# Fitting a minibinder to an aromatic and acidic patch

A phenylalanine on one of the target's strands marked this site, with acidic side chains around it and a second phenylalanine nearby. The target was an unannotated protein from an Actinomycetes bacterium, possibly just one domain of it, and the binder was a 75-residue miniprotein.

Target: MQIPSVVPQATLVSRFPTSDMDLAFVVPEEVSAESVRATILQATPTDQQSGWVAAQVELFDVFRSEQLGLGLKSLAFSLRFQAFDRTLTDEEVTEVRLKIIDAVEQQHRGHLRS

Starting binder: QYYYPIYYLRRFRNGRLRRFRRAYSGRSFEDVEEFYRELRREGITDIHATDLQEEFGLSFEEALRYYRDLRRKYQ

Structure prediction before any mutation:
């Protein structure tokens, strides 16, 4: 719900809830966190209905352990999505999650931790 | 582990042995936060999501979320 004010809008602020997820990927040590972040952003749909999906992607942890294997590291990201004009459905969020996982796996030889 | 009435001993990955005043029985964010704060008070700073997962029997997804929130709150 919202009525645009008569005053020209300088900024639209979404009043719809964010959809949040945390993903951690194991990647080779030579893969930069920024390249993975960029892959995540590029895999986020800017689809025709929702050229409004705002995506915030933040690295919050880099983890190394012998259990992961030599030459590997874990990169943990906090992801927040929202549309300006609606609440994203669980199905939409799941679709984005799967696209992100697939892109990171394909581009960086990564795999999702679980 | 062997426990006294009000605390118990734990060993962490860095070999440190620490005494804690109680066993944590819940899995809520508040229970995890109290554990995290106790570790910080003891000078233990190498806490990771897997430590929370193991201590509280959390799924990795839950532990990662709590860990993120704790990192943001306590840096």
């Amino acid at each position: 719900m919202q009525i645009p004010s008569v005053v020209p809008q300088a900024t639209l602020v979404s009043r719809f809830p964010t959809s949040d997820m945390d993903l951690a990927f194991v990647v080779p040590e030579e893969v930069s966190a920024e390249s993975v972040r960029a892959t995540i952003l590029q895999a986020t749909p800017t689809d025709q209905q929702s050229g409004w999906v705002a995506a915030q992607v933040e690295l919050f942890d880099v983890f190394r352990s012998e259990q992961l294997g030599l030459g590997l590291k874990s990169l943990a990201f906090s992801l927040r999505f929202q549309a300006f004009d609606r609440t994203l459905t669980d199905e939409e969020v799941t679709e984005v999650r799967l696209k992100i996982i697939d892109a990171v796996e394909q581009q960086h030889r990564g795999h999702l931790r679980s | 582990q062997y426990y006294y009435p009000i605390y118990y001993l734990r060993r962490f990955r860095n070999g440190r042995l620490r005494r804690f005043r109680r066993a944590y029985s819940g899995r809520s964010f508040e229970d995890v936060e109290e554990f995290y704060r106790e570790l910080r008070r003891e000078g233990i700073t190498d806490i990771h999501a897997t430590d929370l997962q193991e201590e509280f029997g959390l799924s990795f997804e839950e532990a990662l979320r709590y860990y993120r929130d704790l990192r943001r709150k306590y840096q």

All structures and binding outcomes here were computed with a model, and none was measured.

In the starting complex, the binder's third helix laid Leu64, Tyr67 and Arg68 against that central residue, target Phe60. Binder Arg68, Arg71 and Arg72 paired with target Asp22, Asp61 and Glu58, respectively. The binder had its own Phe60, resting on target Ala24, Arg113 and Ser114. Each candidate was made from the current lead and compared with it; all replacements were in the binder.

## The third helix and the scaffold behind it

The first candidate carried Glu42Asp, at a first-helix position with no steady contact with the target. Predicted binding was essentially unchanged, and the starting design stayed the current lead. The aspartate made no lasting contact either, and kept the same charge.

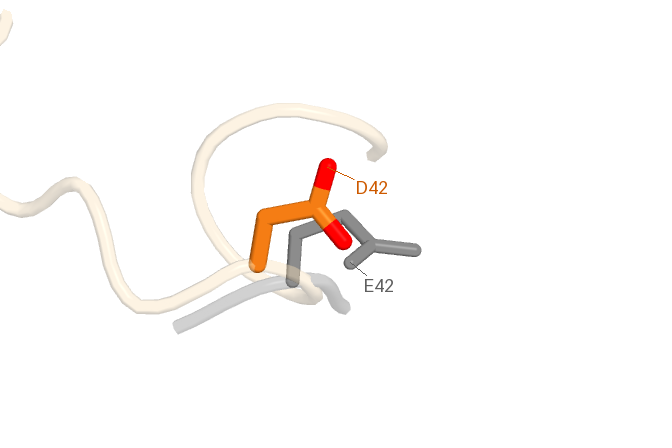
Glu42Asp, with the old side chain gray and the new one orange; target residues, blue in these close-ups, are too distant to appear. Dashes in these pictures mark polar contacts in a single prediction; a bond that most other predictions lack is treated as absent in the text.

The next candidate combined Arg13Asp, Phe60Asp, Leu64Arg and Asp69Glu. Arg13 had grazed target Phe63, binder Phe60 had covered Ala24, Arg113 and Ser114, and Leu64 had leaned on target Asp22 and Phe60, while Asp69 had no regular partner. This version was predicted to bind more weakly and was dropped. The model could not place it reliably. Charging two nonpolar contact positions was a plausible cause, though no replacement was isolated.

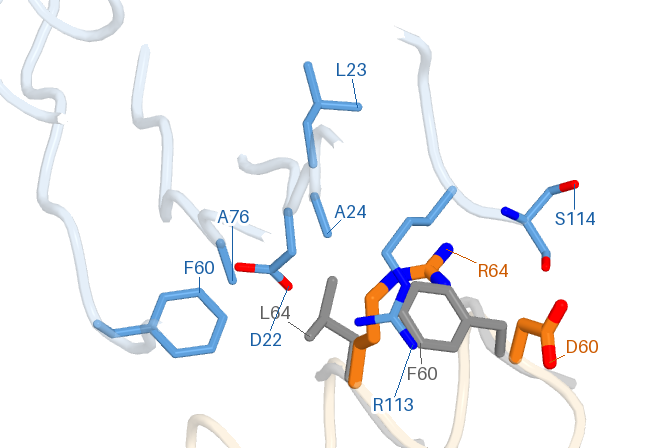
Leu64Arg and Phe60Asp, overlaid on the earlier pose near target Asp22, Ala24, Phe60 and Arg113.

Leu64Phe, Tyr67Ile, Arg68Lys and Arg72Val together changed the helix face over target Phe60. Besides their packing, the old residues had supplied hydrogen bonds from Tyr67 to Asp61 and Arg72 to Ser78, and the salt bridges to Asp22 and Glu58. The candidate was predicted to bind far more weakly. No convincing pose emerged, perhaps because shape and charge pairing were disturbed at once.

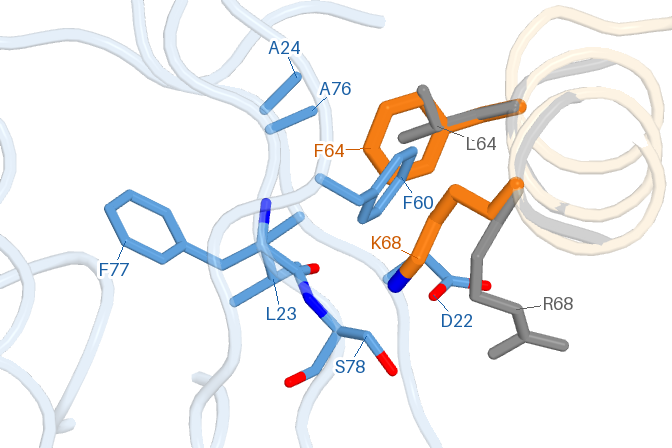
Leu64Phe and Arg68Lys, overlaid on the earlier pose beside target Asp22, Phe60 and Ser78.

Arg22Tyr, Ser25Pro, Thr50Tyr and Ser59Asp came as a set. Thr50, in the second helix, had brushed target Phe63 and Arg113; the others sat in loops without lasting target contacts. Weaker binding was predicted, and the set was discarded. Its placement was uncertain. Proline might have strained its loop, or tyrosine fitted poorly, but the effects could not be separated.

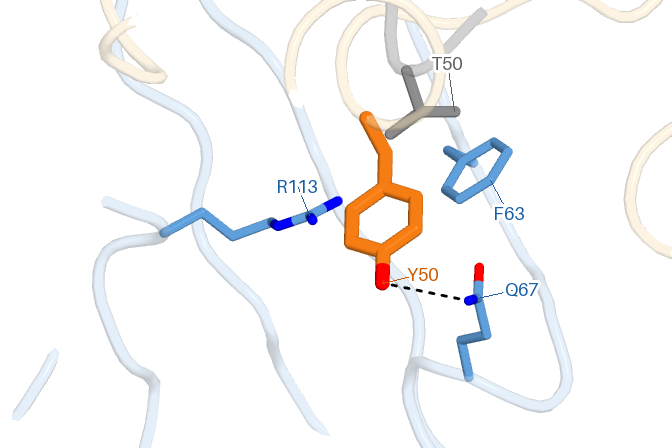
Thr50Tyr beside target Phe63, Gln67 and Arg113.

Ser25Thr altered only one of those loop residues, which had stayed clear of the target. The candidate was predicted to bind about as well as the current lead and did not displace it. Thr25 also stayed clear, and a new hydrogen bond from binder Thr50 to target Arg113 brought no evident benefit.

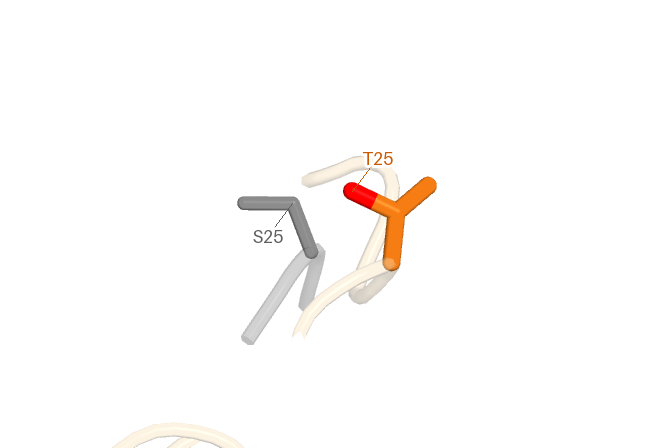
Ser25Thr, with no target residue close enough to draw.

Back on the third helix, Phe60Tyr, Leu64Gln, Arg65His and Arg68Ile were combined. Binder Phe60 had sat over target Ala24, Arg113 and Ser114, Leu64 and Arg68 over target Asp22 and Phe60, and Arg65 had skimmed Asp20 and Asp22. The prediction was for much weaker binding. With no dependable pose, I could only suspect the polar residue at 64 and the loss of positive charge beside Asp22.

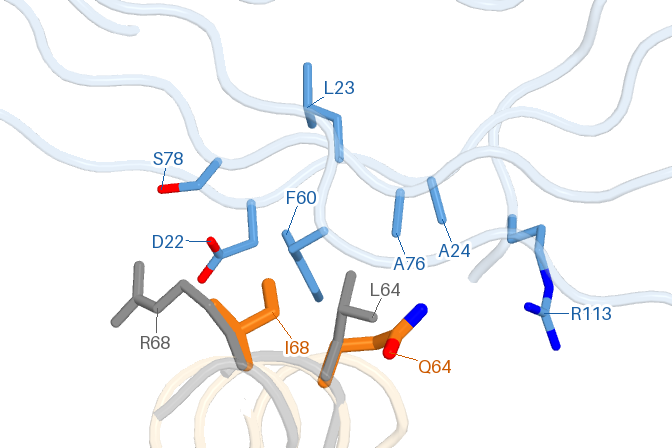
Leu64Gln and Arg68Ile, overlaid on the earlier pose near target Asp22, Ala24 and Phe60.

## The Phe63 flank and the neighbouring helices

Thr50Ile replaced the threonine that had only glanced off target Phe63 and Arg113. This candidate was predicted to bind far more tightly and became the current lead. Ile50 packed against Phe63. Isoleucine keeps threonine's branched shape but trades the hydroxyl for a larger hydrocarbon group, which probably suited the aromatic ring better.

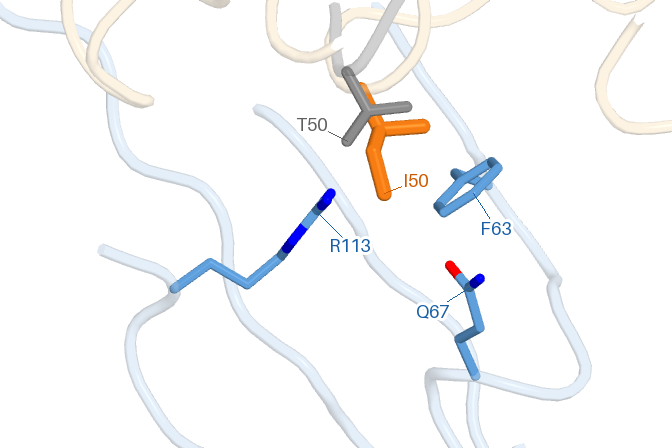
Thr50Ile beside target Phe63, Gln67 and Arg113.

Further along the second helix, Glu54Asp shortened a side chain with no persistent target contact. The change was predicted to make binding much weaker, so Glu54 stayed. The model no longer settled on a pose, and the contacts offered no explanation. Aspartate is less favourable in helices than glutamate, so the helix carrying Ile50 may have suffered.

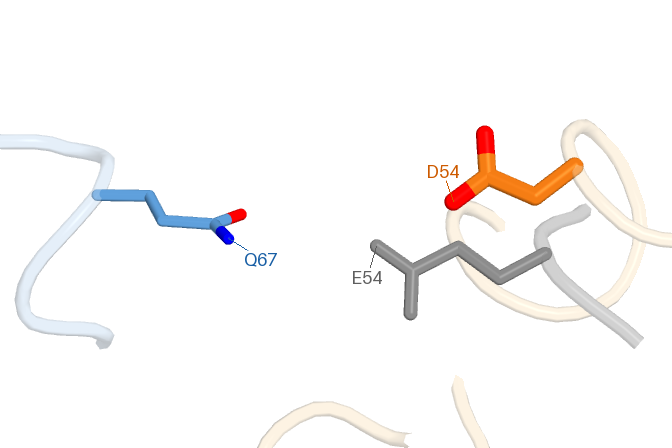
Glu54Asp near target Gln67.

Leu64Met exchanged a residue that, in the current lead, touched target Asp22, Leu23 and Phe60. The candidate was predicted to bind more weakly and was set aside. Met64 kept Asp22 and Phe60 but lost Leu23. Binder Tyr67 and Arg71 lost their polar links to target Asp61, while His48 gained contacts with Asp61 and the Val62 backbone, and Arg11 replaced Arg13 on Phe63. The flexible methionine seemed to seat the helix differently.

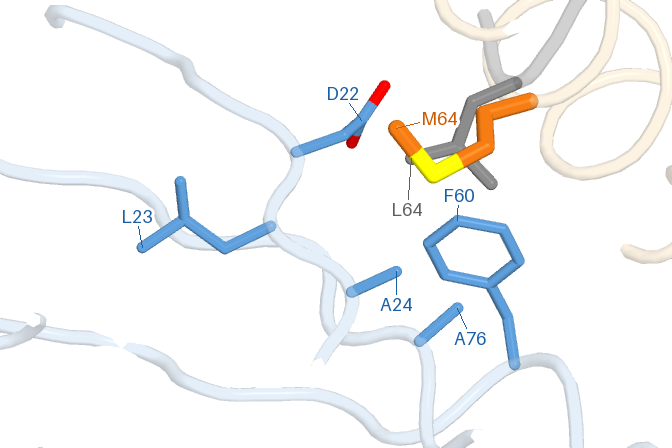
Leu64Met among target Asp22, Leu23, Ala24 and Phe60.

Another candidate joined His48Leu, Ile50Thr, Arg65Ala and Arg68Gln. His48 had hydrogen-bonded to target Asp61 and shared Phe63 with Ile50. Arg65 had lightly touched Asp22, and Arg68 had paired with it while lying on target Phe60. This combination was predicted to bind far more weakly, and it yielded no trustworthy pose. Restoring threonine undid the earlier gain and probably contributed, leaving the cost of the other replacements unknown.

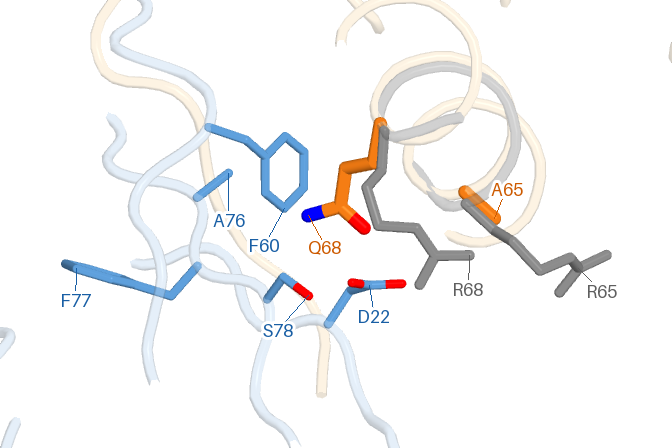
Arg68Gln and Arg65Ala, overlaid on the earlier pose near target Asp22, Phe60 and Ser78.

Phe35Met changed a first-helix residue that did not regularly meet the target. Much weaker binding was predicted, and phenylalanine was retained. Met35 made no steady contact either, so the interface did not explain the loss. The ring may have supported the binder's own fold.

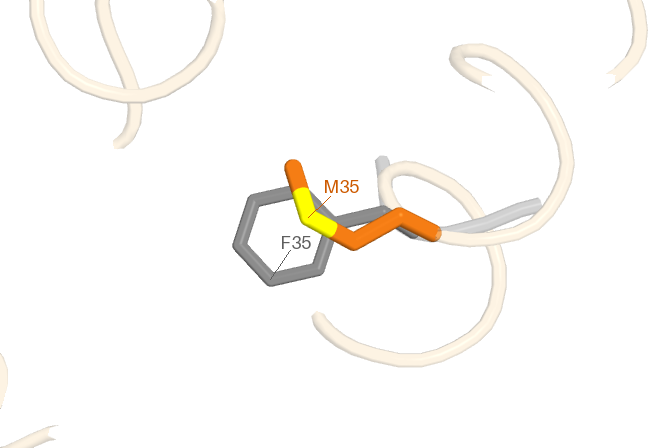
Phe35Met, with no target residue within drawing range.

Ile50Met put an unbranched chain where isoleucine had rested on target Phe63. The candidate was predicted to bind far more weakly, leaving Ile50 in place. Met50 still reached Phe63, so nonpolar contact alone was apparently insufficient. Its greater flexibility may have made it a less well-defined partner for the ring.

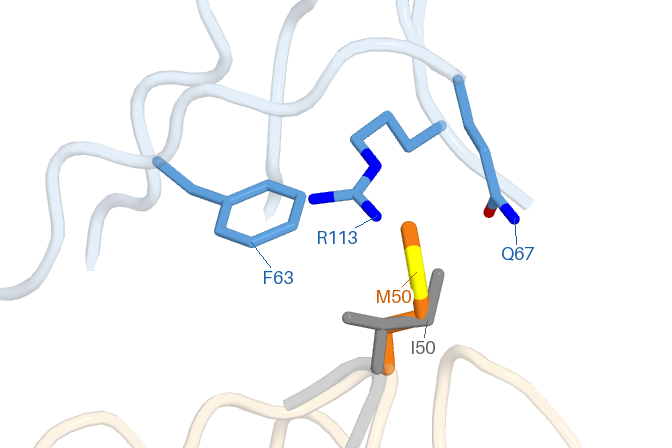
Ile50Met beside target Phe63, Gln67 and Arg113.

## Around target Phe60 and Asp61

Arg71Leu removed the binder's salt bridge to target Asp61 and a hydrogen bond to the backbone of target Phe60. The candidate was predicted to bind more tightly and took over as the current lead. Leu71 packed on Phe60, and binder Arg11 replaced Arg13 against Phe63. In this background, nonpolar cover for the ring apparently outweighed the polar links.

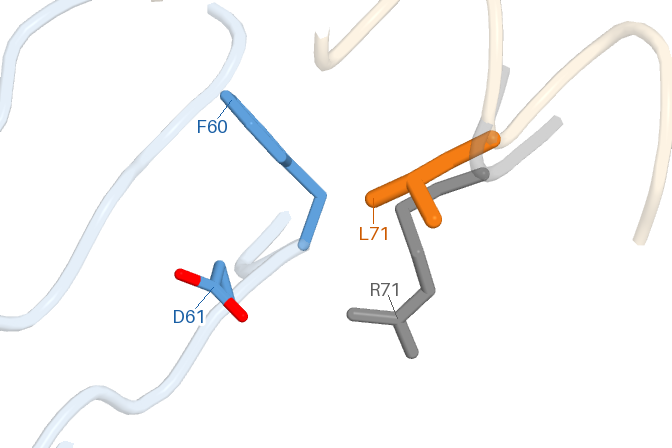
Arg71Leu beside target Phe60 and Asp61.

One turn earlier, Tyr67Val trimmed a residue that had lain on target Phe60 and Asp61 and hydrogen-bonded to the latter. Predicted binding hardly moved, and the current lead stood. Val67 still touched Phe60 and Leu71 now reached Asp61, while the Arg11 contact with Phe63 and the Leu64 contact with Leu23 disappeared. Tyrosine's ring and hydroxyl seemed dispensable.

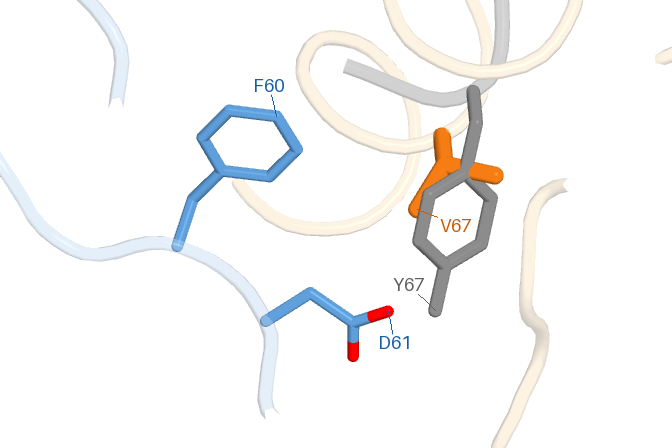
Tyr67Val beside target Phe60 and Asp61.

Tyr67Val was then combined with Ser25Thr, Ile50Val and Leu71Arg. Ser25 had been off the interface, Ile50 on target Phe63, Tyr67 on target Phe60 and Asp61, and Leu71 on that same Phe60. Together they were predicted to bind more tightly, and all were carried into the new current lead.

Val50 held Phe63, Val67 packed on Phe60 and Asp61, and Arg71 restored the Asp61 salt bridge. Thr25 remained uninvolved, and the contacts of Arg11 with Phe63 and Leu64 with Leu23 were lost. No single replacement could take the credit. Since leucine had earlier outperformed arginine at 71, the preference there may have depended on neighbours such as residue 67.

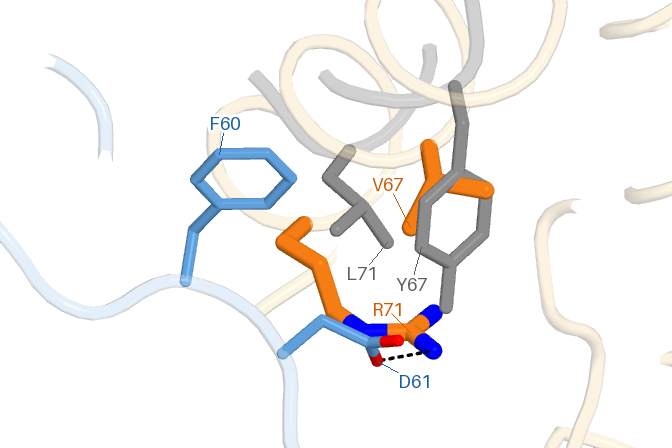
Tyr67Val and Leu71Arg beside target Phe60 and Asp61.

## The centre and margins of the interface

Leu64Val shortened the side chain lying against target Asp22 and Phe60. The candidate was predicted to bind much more weakly and was not kept. The model found no reliable arrangement for it. Valine was probably too short to fill the space between the helix and the target's strands.

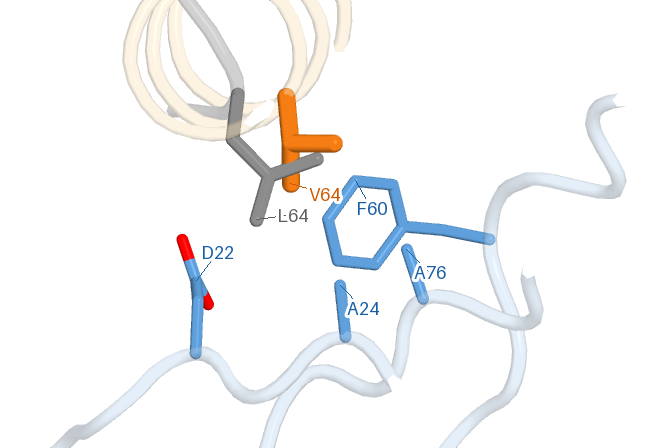
Leu64Val among target Asp22, Ala24, Phe60 and Ala76.

Glu34Arg reversed a charge in the first helix, at a position without a steady target partner. It made no appreciable difference to predicted binding, so Glu34 remained. Arg34 found no partner either, suggesting that positive charge was of little use away from the target's acidic residues.

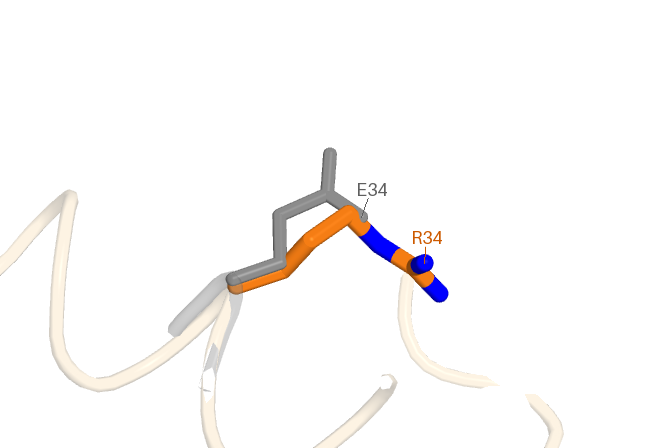
Glu34Arg, with no target residue near enough to show.

Val50Trp greatly enlarged a residue that had packed on target Phe63. The candidate was predicted to bind about as tightly as the current lead, which was retained. Trp50 kept Phe63 and extended to target Gln67 and Leu68. There appeared to be room for a large, rigid ring, but the wider footprint brought no advantage.

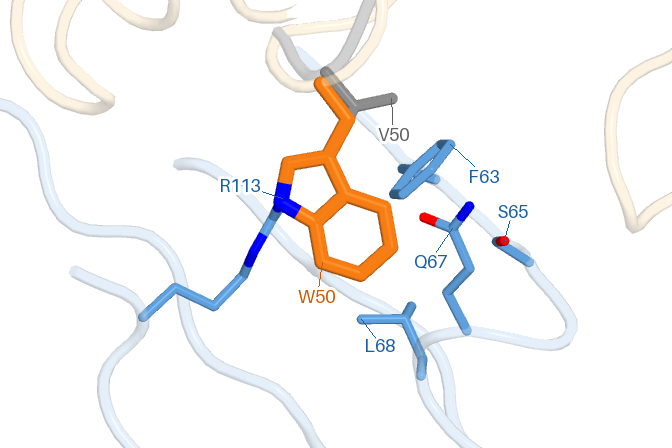
Val50Trp beside target Phe63, Ser65, Gln67, Leu68 and Arg113.

Leu64Ile moved the branch point of the side chain facing target Asp22 and Phe60. Binding was predicted to stay much the same, and leucine was kept. Ile64 held Phe60 and exchanged Asp22 for Ala76. Set beside valine and methionine, this suggested a need for both leucine's bulk and a compact, branched shape.

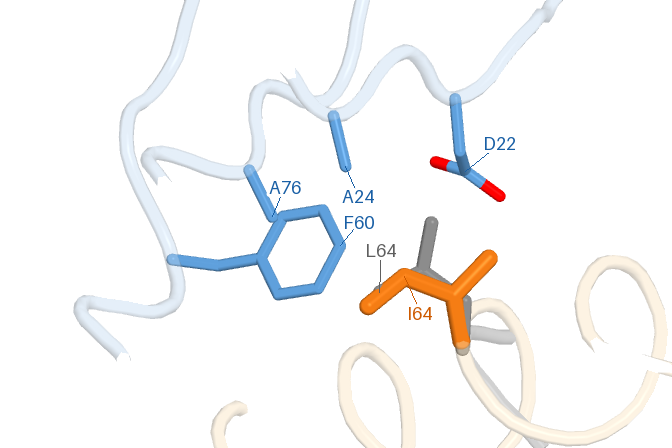
Leu64Ile among target Asp22, Ala24, Phe60 and Ala76.

## What the target asked of a binder

The best design overall came from the candidate combining Ser25Thr, Ile50Val, Tyr67Val and Leu71Arg. It differed from the start by Ser25Thr, Thr50Val and Tyr67Val, had a confidently modelled interface, and was predicted to bind far more tightly than the starting binder.

Final binder: QYYYPIYYLRRFRNGRLRRFRRAYTGRSFEDVEEFYRELRREGITDIHAVDLQEEFGLSFEEALRYVRDLRRKYQ

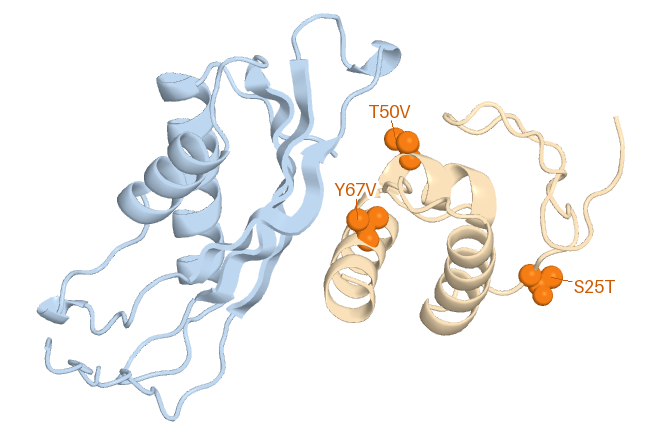
The whole final complex, with the target pale blue, the binder pale orange and the side chains that differ from the start as orange spheres.

The predictions favoured well-fitted nonpolar contact with both target phenylalanines. Against Phe63, binder position 50 did well with isoleucine, valine or tryptophan, and poorly with threonine or methionine. Against target Phe60, position 64 called for leucine or isoleucine, whereas valine sufficed at 67. Position 71 could offer leucine to that ring or arginine to Asp61, with the choice apparently depending on context.

The best model also retained binder His48 against Asp61 and Phe63, binder Phe60 over Ala24, Arg113 and Ser114, and Arg68 and Arg72 paired with Asp22 and Glu58. These were replaced only in groups, all predicted to bind more weakly, so keeping them was prudent although their individual worth was untested.

The predictions argued against methionine at 50 or 64, valine at 64, and changing most of the third helix's contact face at once. They also favoured leaving binder Phe35 and Glu54 alone, even though neither steadily touched the target.